Engineer: This site poses a mixed chemical problem: leucines and valines on the target's helices offer greasy surface, but charged side chains and a loop with polar groups lie among them. How does a binder cover the one while satisfying the other? The target is a response regulator receiver protein from Zymomonas, and the binder is an 83-residue minibinder.

Target: MASRILIVEDNELNLKLFCDLLRAHHFDVEPVRDGRGMIARAHSFMPDLIIMDIQLPHISGLELIGQIRKTKELCHIPIMAVTAYAAPEDEQKIRQAGATGYIAKPISVVRFLEAVKTLI

Starting binder: MNEYEPLSREERIEILRRFERALAEMYRRRDDPRFRELYRHFEQLVEDLRRYLDGDEILFRIIADHLEFILREYREILRRAAQ

Co-folded model of the target and the binder:
């Protein structure tokens, strides 16, 4: 059975790139463009990894990470944060919210695939 | 329609050089808010394409196709701005 990855990313170009890369590596991918519905999607999909863009419209990815960590059925799932902010204090906030790993935009394909393989 | 034959290294080099020329053209607008994120994304993917020059062909093609999508978006923004 293929490992299952849920991706929360509102940018159409980024989402397409991530899905293409992951599907080429034979992962089962659930794309989510609207963060407000992602908890329900995670329950129905039961991912092995969540990739979370921190900068989402309407709701913070940091808030969503926190909600995942407080949800019994989901709290164990590794979370890779994706962010436009690379400062050390931003990384610290992301880790404190409960992220398992972190990569900065613009996304390197090499770094993205290495991070996924490390966390899953 | 386009690809039942593997890309030769010469073909990969020509593809890379085409995107490098496009990157040089986009550089002039790297600080314009309408283009800045597209430019940075394109720049990173050109670097990735270089790394896959002798690497996995599927990944090389995925990166090249994505670069082409970014170029189309860039050119569409240019076209609208000219109106």

Analyst: Every structure and effect here is computed, not measured, from comparisons of predicted interfaces. Each design is judged against the parent, meaning the best design so far.

Engineer: The binder's H66, on helix 3, rests against the target's L13 and L17 and hydrogen-bonds to the L13 backbone. Is the binder improved by H66Q?

Analyst: It appears not; predicted binding is about the same, so H66 stays. Glutamine keeps the backbone bond and the L17 contact but loses the packing against L13. Its amide seems an adequate substitute for the ring.

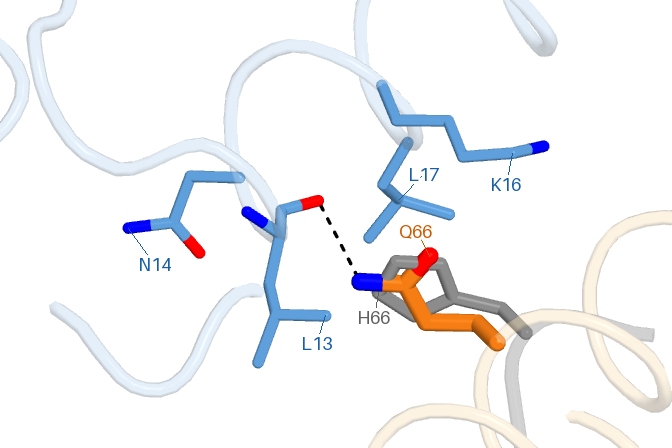
H66Q beside target L13, N14, K16 and L17, with the old side chain gray, the new one orange and the target's residues blue. Each close-up shows one of several predicted models, with close polar atoms joined by dashes; some don't hold up in repeat predictions, and the text doesn't count them.

Engineer: R51, on the binder's helix 2, only grazes the target's V110. Could R51Y give a tighter hold?

Analyst: Yes, a much tighter predicted hold, and this design becomes the parent. Tyrosine settles against V110. A broad aromatic ring probably covers that nonpolar side chain better than a flexible, charged arginine does.

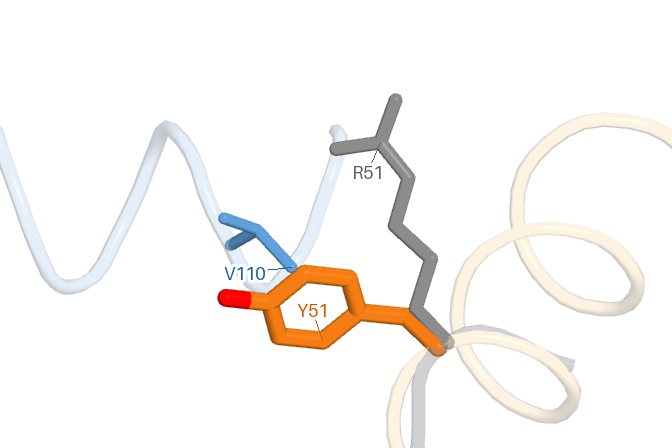
R51Y with the target's V110.

Engineer: The binder's L59, on helix 3, leans on the target's H25. Tell me plainly whether L59R helps or harms binding.

Analyst: Neither, really, in the prediction, so L59 stays. Arginine keeps that contact, adds a hydrogen bond to H25 and reaches the target's L113. The cost of ordering a long side chain and stripping away its water may cancel those gains.

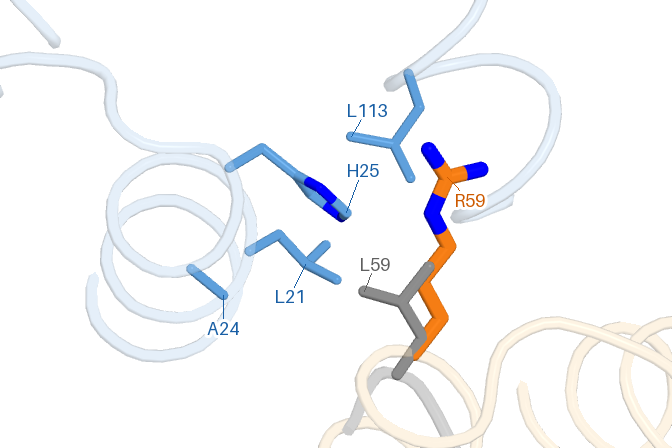
L59R among target L21, A24, H25 and L113.

Engineer: H41, on the binder's helix 2, brushes the target's N14, L17 and P106. Would you classify the effect of H41L on affinity as enhancing, neutral or detrimental?

Analyst: Neutral, as modelled, and the edit is dropped. Leucine only skims the target's L13, N14, P106 and I107. One loose fit seems to replace another.

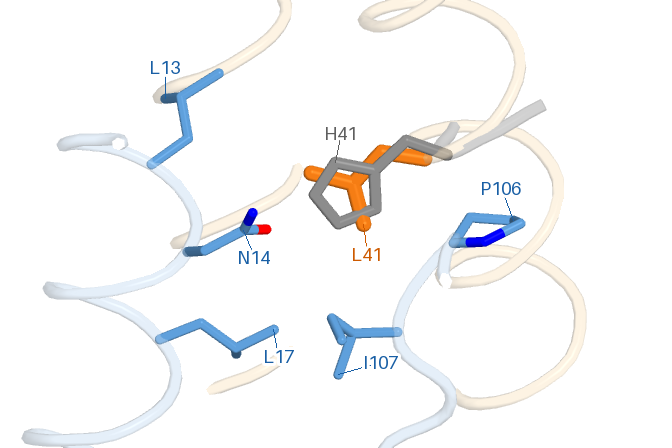
H41L near target L13, N14, L17, P106 and I107.

Engineer: The binder's Q44, also on helix 2, lies along the target's loop at P106, I107 and S108. Is binding worse after Q44P?

Analyst: Yes, it is predicted to be far worse, so Q44 stays. Proline retains only P106. Elsewhere, binder R40 loses target P106 and binder F69 loses target K16. Proline lacks the backbone NH that a helix relies on, so distortion of helix 2 could explain why the damage spreads.

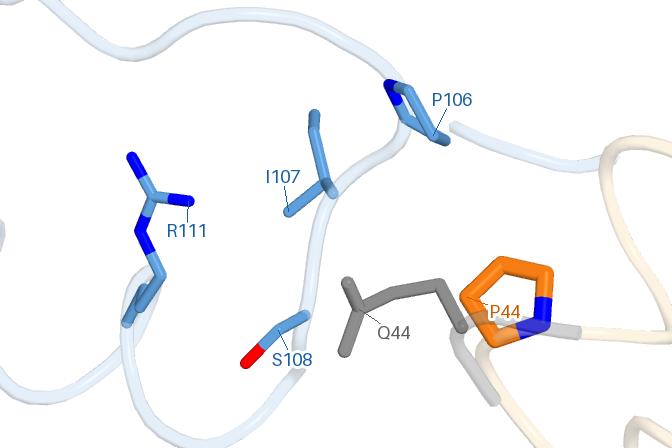
Q44P beside target P106, I107, S108 and R111.

Engineer: E76, on the binder's helix 3, has no lasting contact with the target. Is the design improved by E76A?

Analyst: It appears not; predicted binding hardly changes, and the parent stands. Alanine makes no steady contact either, so the position probably lies outside the interface.

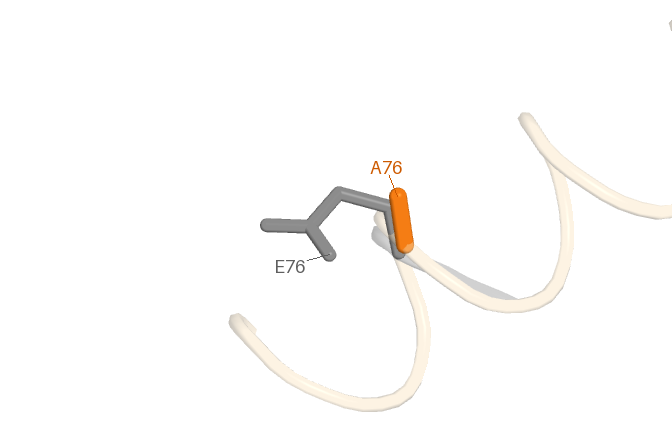
E76A, with no target residue close enough to draw.

Engineer: The binder's I63, on helix 3, sits against the target's V109. Could I63Q tighten the hold?

Analyst: No, the predicted hold is far looser, and I63 stays. The binder can no longer be placed reliably, so there are no new contacts to interpret. A polar amide is presumably a poor partner for valine, which offers it no side-chain hydrogen bond.

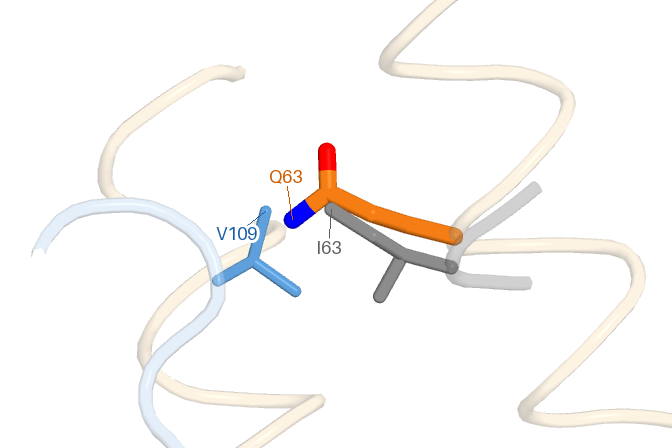
I63Q with the target's V109.

Engineer: Next to it, the binder's I62 presses against the target's D20 and L21. Does I62A help or harm?

Analyst: It harms predicted binding greatly and is discarded. Alanine scarcely reaches L21 and loses D20. The binder's I58 picks up a contact with the target's A24, but that apparently cannot replace the nonpolar bulk that isoleucine supplies.

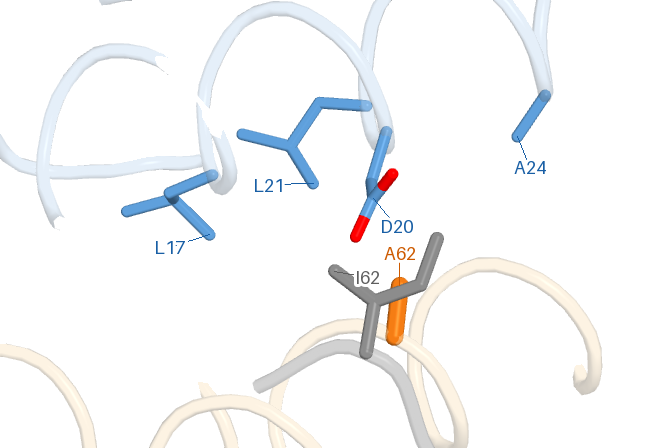
I62A among target L17, D20, L21 and A24.

Engineer: Y52, on the binder's helix 2, joins Y51 against the target's V110. How would you classify Y52I?

Analyst: Detrimental to predicted affinity, so Y52 stays. Isoleucine makes only glancing contact with V110, and binder L59 comes away from target H25. Being hydrophobic seems insufficient here; the ring's reach and shape probably matter too.

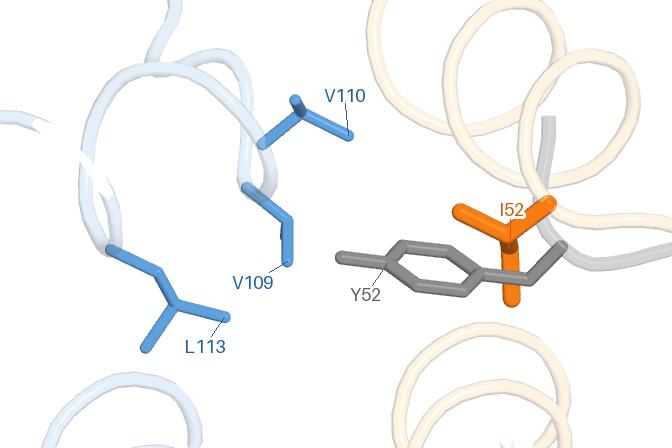
Y52I near target V109, V110 and L113.

Engineer: Back to the binder's H41, with its light touch on target N14, L17 and P106. Is the design a worse binder than the parent after H41Y?

Analyst: No, it is expected to bind about the same, and H41 stays. Tyrosine lies against the target's L13 and hydrogen-bonds to N14, and the contacts don't explain why that brings no gain. With leucine also neutral, the position looks tolerant.

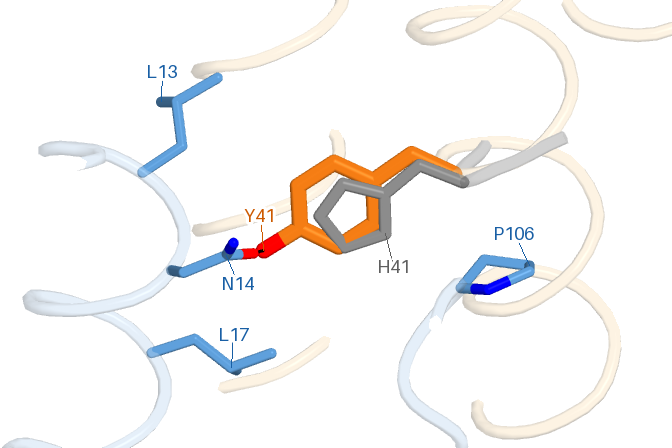
H41Y near target L13, N14, L17 and P106.

Engineer: D48, on the binder's helix 2, nestles against the target's S108 and V109, hydrogen-bonding to S108 and to the V109 backbone. Is the binder improved by D48V?

Analyst: It appears not; predicted binding worsens sharply, so D48 stays. No dependable binding arrangement emerges. The target's loop turns into a helix here, where backbone NH groups typically need an acceptor. Aspartate can supply one, whereas valine's side chain cannot.

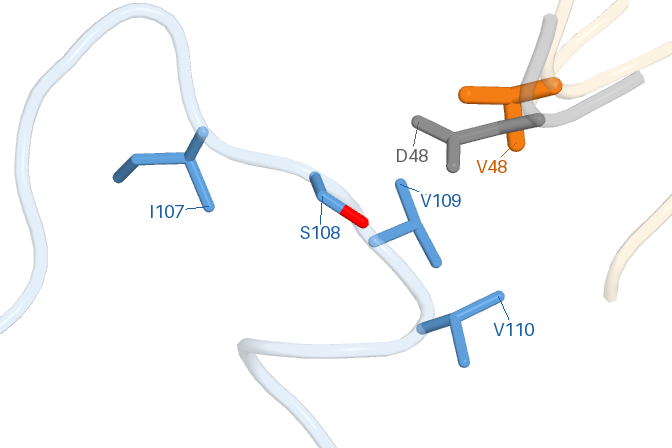
D48V beside target I107, S108, V109 and V110.

Engineer: The binder's R40, on helix 2, rests on the target's P106. Could the charge reversal R40E give a tighter hold?

Analyst: No, the modelled hold stays similar, and R40 is kept. Glutamate only brushes P106, which suggests that neither close contact nor the sign of the charge matters much here.

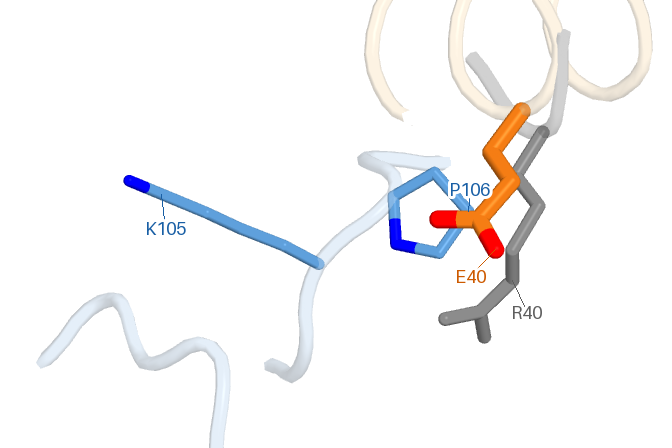
R40E near target K105 and P106.

Engineer: Take the binder's D48 again, bonded to target S108 and the V109 backbone. Does D48W help or harm?

Analyst: It does great harm in the prediction and is dropped. The binder's placement becomes uncertain. Tryptophan offers ample surface but, like valine, cannot stand in for the carboxylate as an acceptor, and its bulk may add crowding.

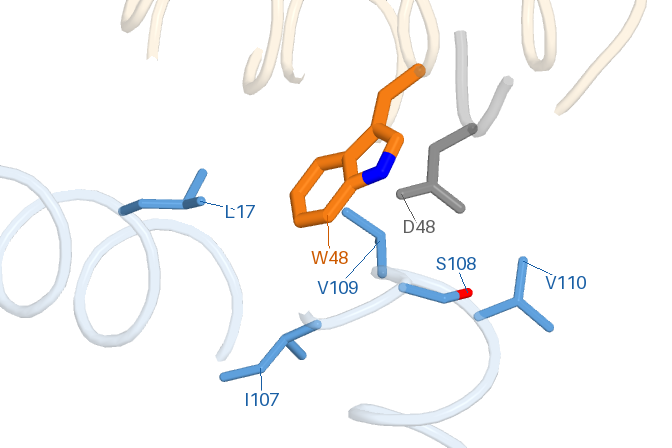
D48W among target L17, I107, S108, V109 and V110.

Engineer: F69, on the binder's helix 3, lies against the target's L13 and K16. Is F69L enhancing, neutral or detrimental?

Analyst: Enhancing for predicted affinity, and this design becomes the parent, carrying R51Y/F69L. Leucine meets the same residues, so the contacts alone don't explain the gain. A smaller aliphatic side chain may fit more comfortably against L13 and the hydrocarbon stem of K16.

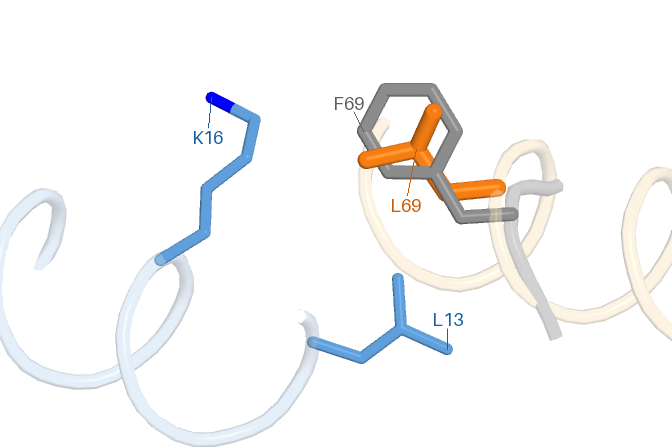
F69L with target L13 and K16.

Engineer: In this parent, the binder's D48 still bonds to target S108 and the V109 backbone. Is binding worse after D48I?

Analyst: Yes, far worse by prediction, so D48 remains. Again the complex has no trustworthy arrangement. Valine, tryptophan and isoleucine differ in size yet fare alike, which points to the lost hydrogen bonds as the likely common cause.

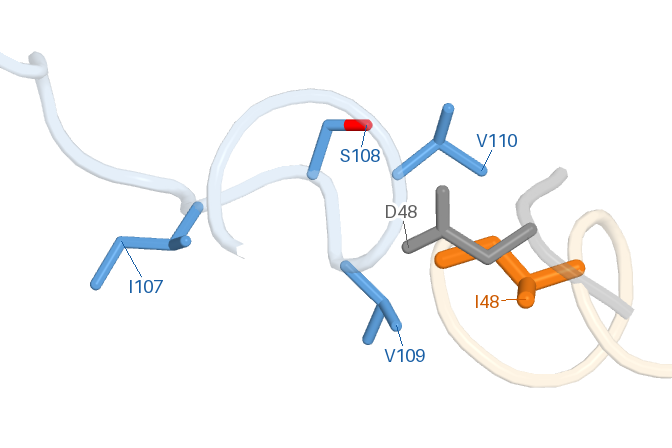
D48I beside target I107, S108, V109 and V110.

Engineer: The binder's R40 still touches the target's P106. Is the design improved by R40A?

Analyst: It appears not; predicted binding is essentially unchanged, and R40 stays. Even alanine contacts P106. Together with the glutamate result, this suggests that arginine's long, charged side chain contributes little.

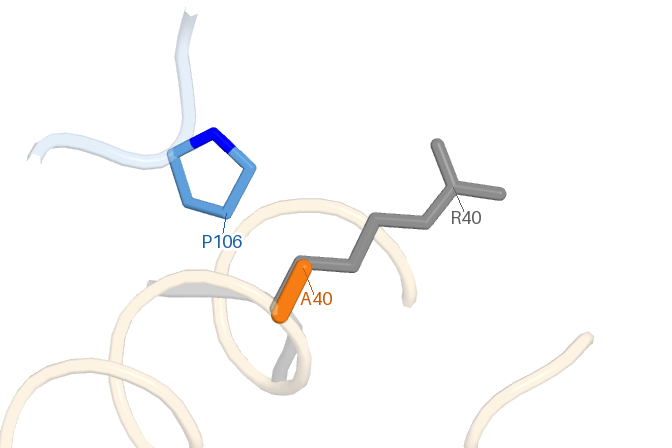
R40A with the target's P106.

Engineer: The binder's H66 contacts target L13 and L17 and bonds to the L13 backbone. With Y51 and L69 now in place, could H66Q tighten the hold?

Analyst: No, the predicted hold stays similar, so H66 is retained. As before, glutamine preserves the backbone bond and the L17 contact while giving up the L13 packing. Either side chain seems able to do this job.

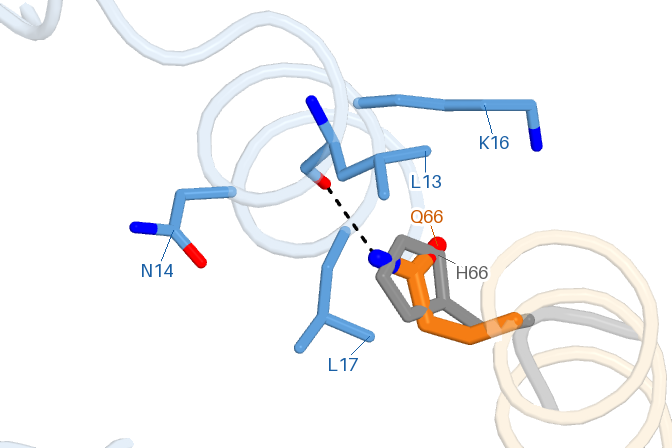
H66Q in the R51Y/F69L parent, beside target L13, N14, K16 and L17.

Engineer: A81, on the binder's helix 3, makes no consistent contact with the target. Plainly, does A81Q help or harm?

Analyst: Neither, really, as computed, and A81 stays. Glutamine finds no steady partner on the target either, probably because the position is too far away.

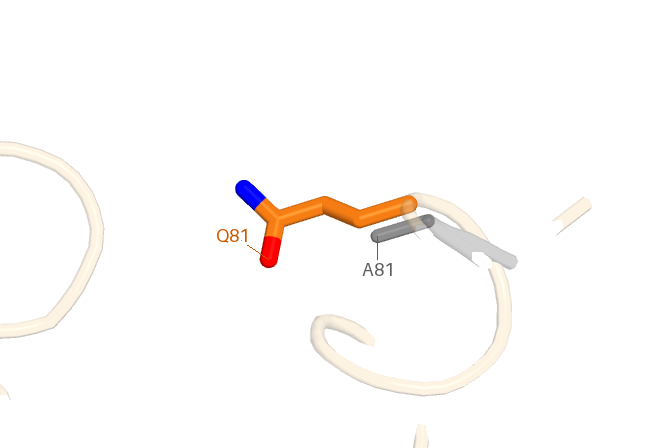
A81Q, with no target residue near enough to show.

Engineer: Which design is best overall?

Analyst: The one carrying R51Y/F69L. It is predicted to bind far better than the starting binder, and its interface is modelled with confidence.

Final binder: MNEYEPLSREERIEILRRFERALAEMYRRRDDPRFRELYRHFEQLVEDLRYYLDGDEILFRIIADHLELILREYREILRRAAQ

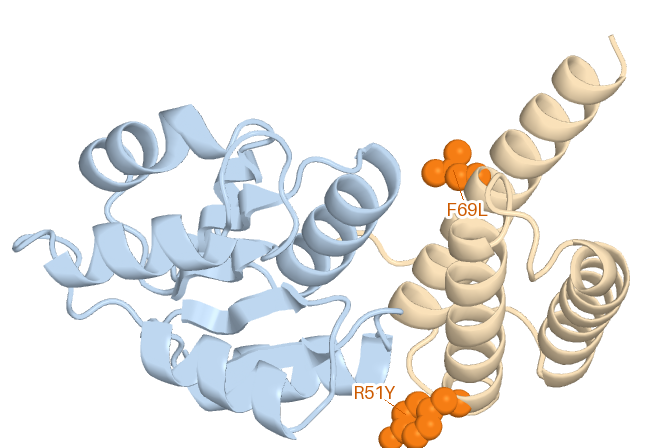
The whole final complex, with the target pale blue, the binder pale orange and the side chains changed by R51Y/F69L as orange spheres.

Engineer: So what does this target want from a binder?

Analyst: The predictions favor a polar anchor with well-fitted nonpolar contacts around it. On the binder's helix 2, that means D48 bonding to target S108 and the V109 backbone, tyrosines at 51 and 52 covering target V110, and Q44 lying along the target's loop. On helix 3, they favor isoleucine at 62 against target D20 and L21, isoleucine at 63 against target V109, and leucine over phenylalanine at 69 against target L13 and K16. Position 66 takes histidine or glutamine, both bonding to the target's L13 backbone.

Binder positions 40, 41, 59, 76 and 81 tolerate the edits tried, and extra contacts at 41 or 59 bring no predicted gain. The predictions argue against hydrophobic replacements for D48, proline at 44, trading the ring at 52 for isoleucine, shrinking I62 and making I63 polar.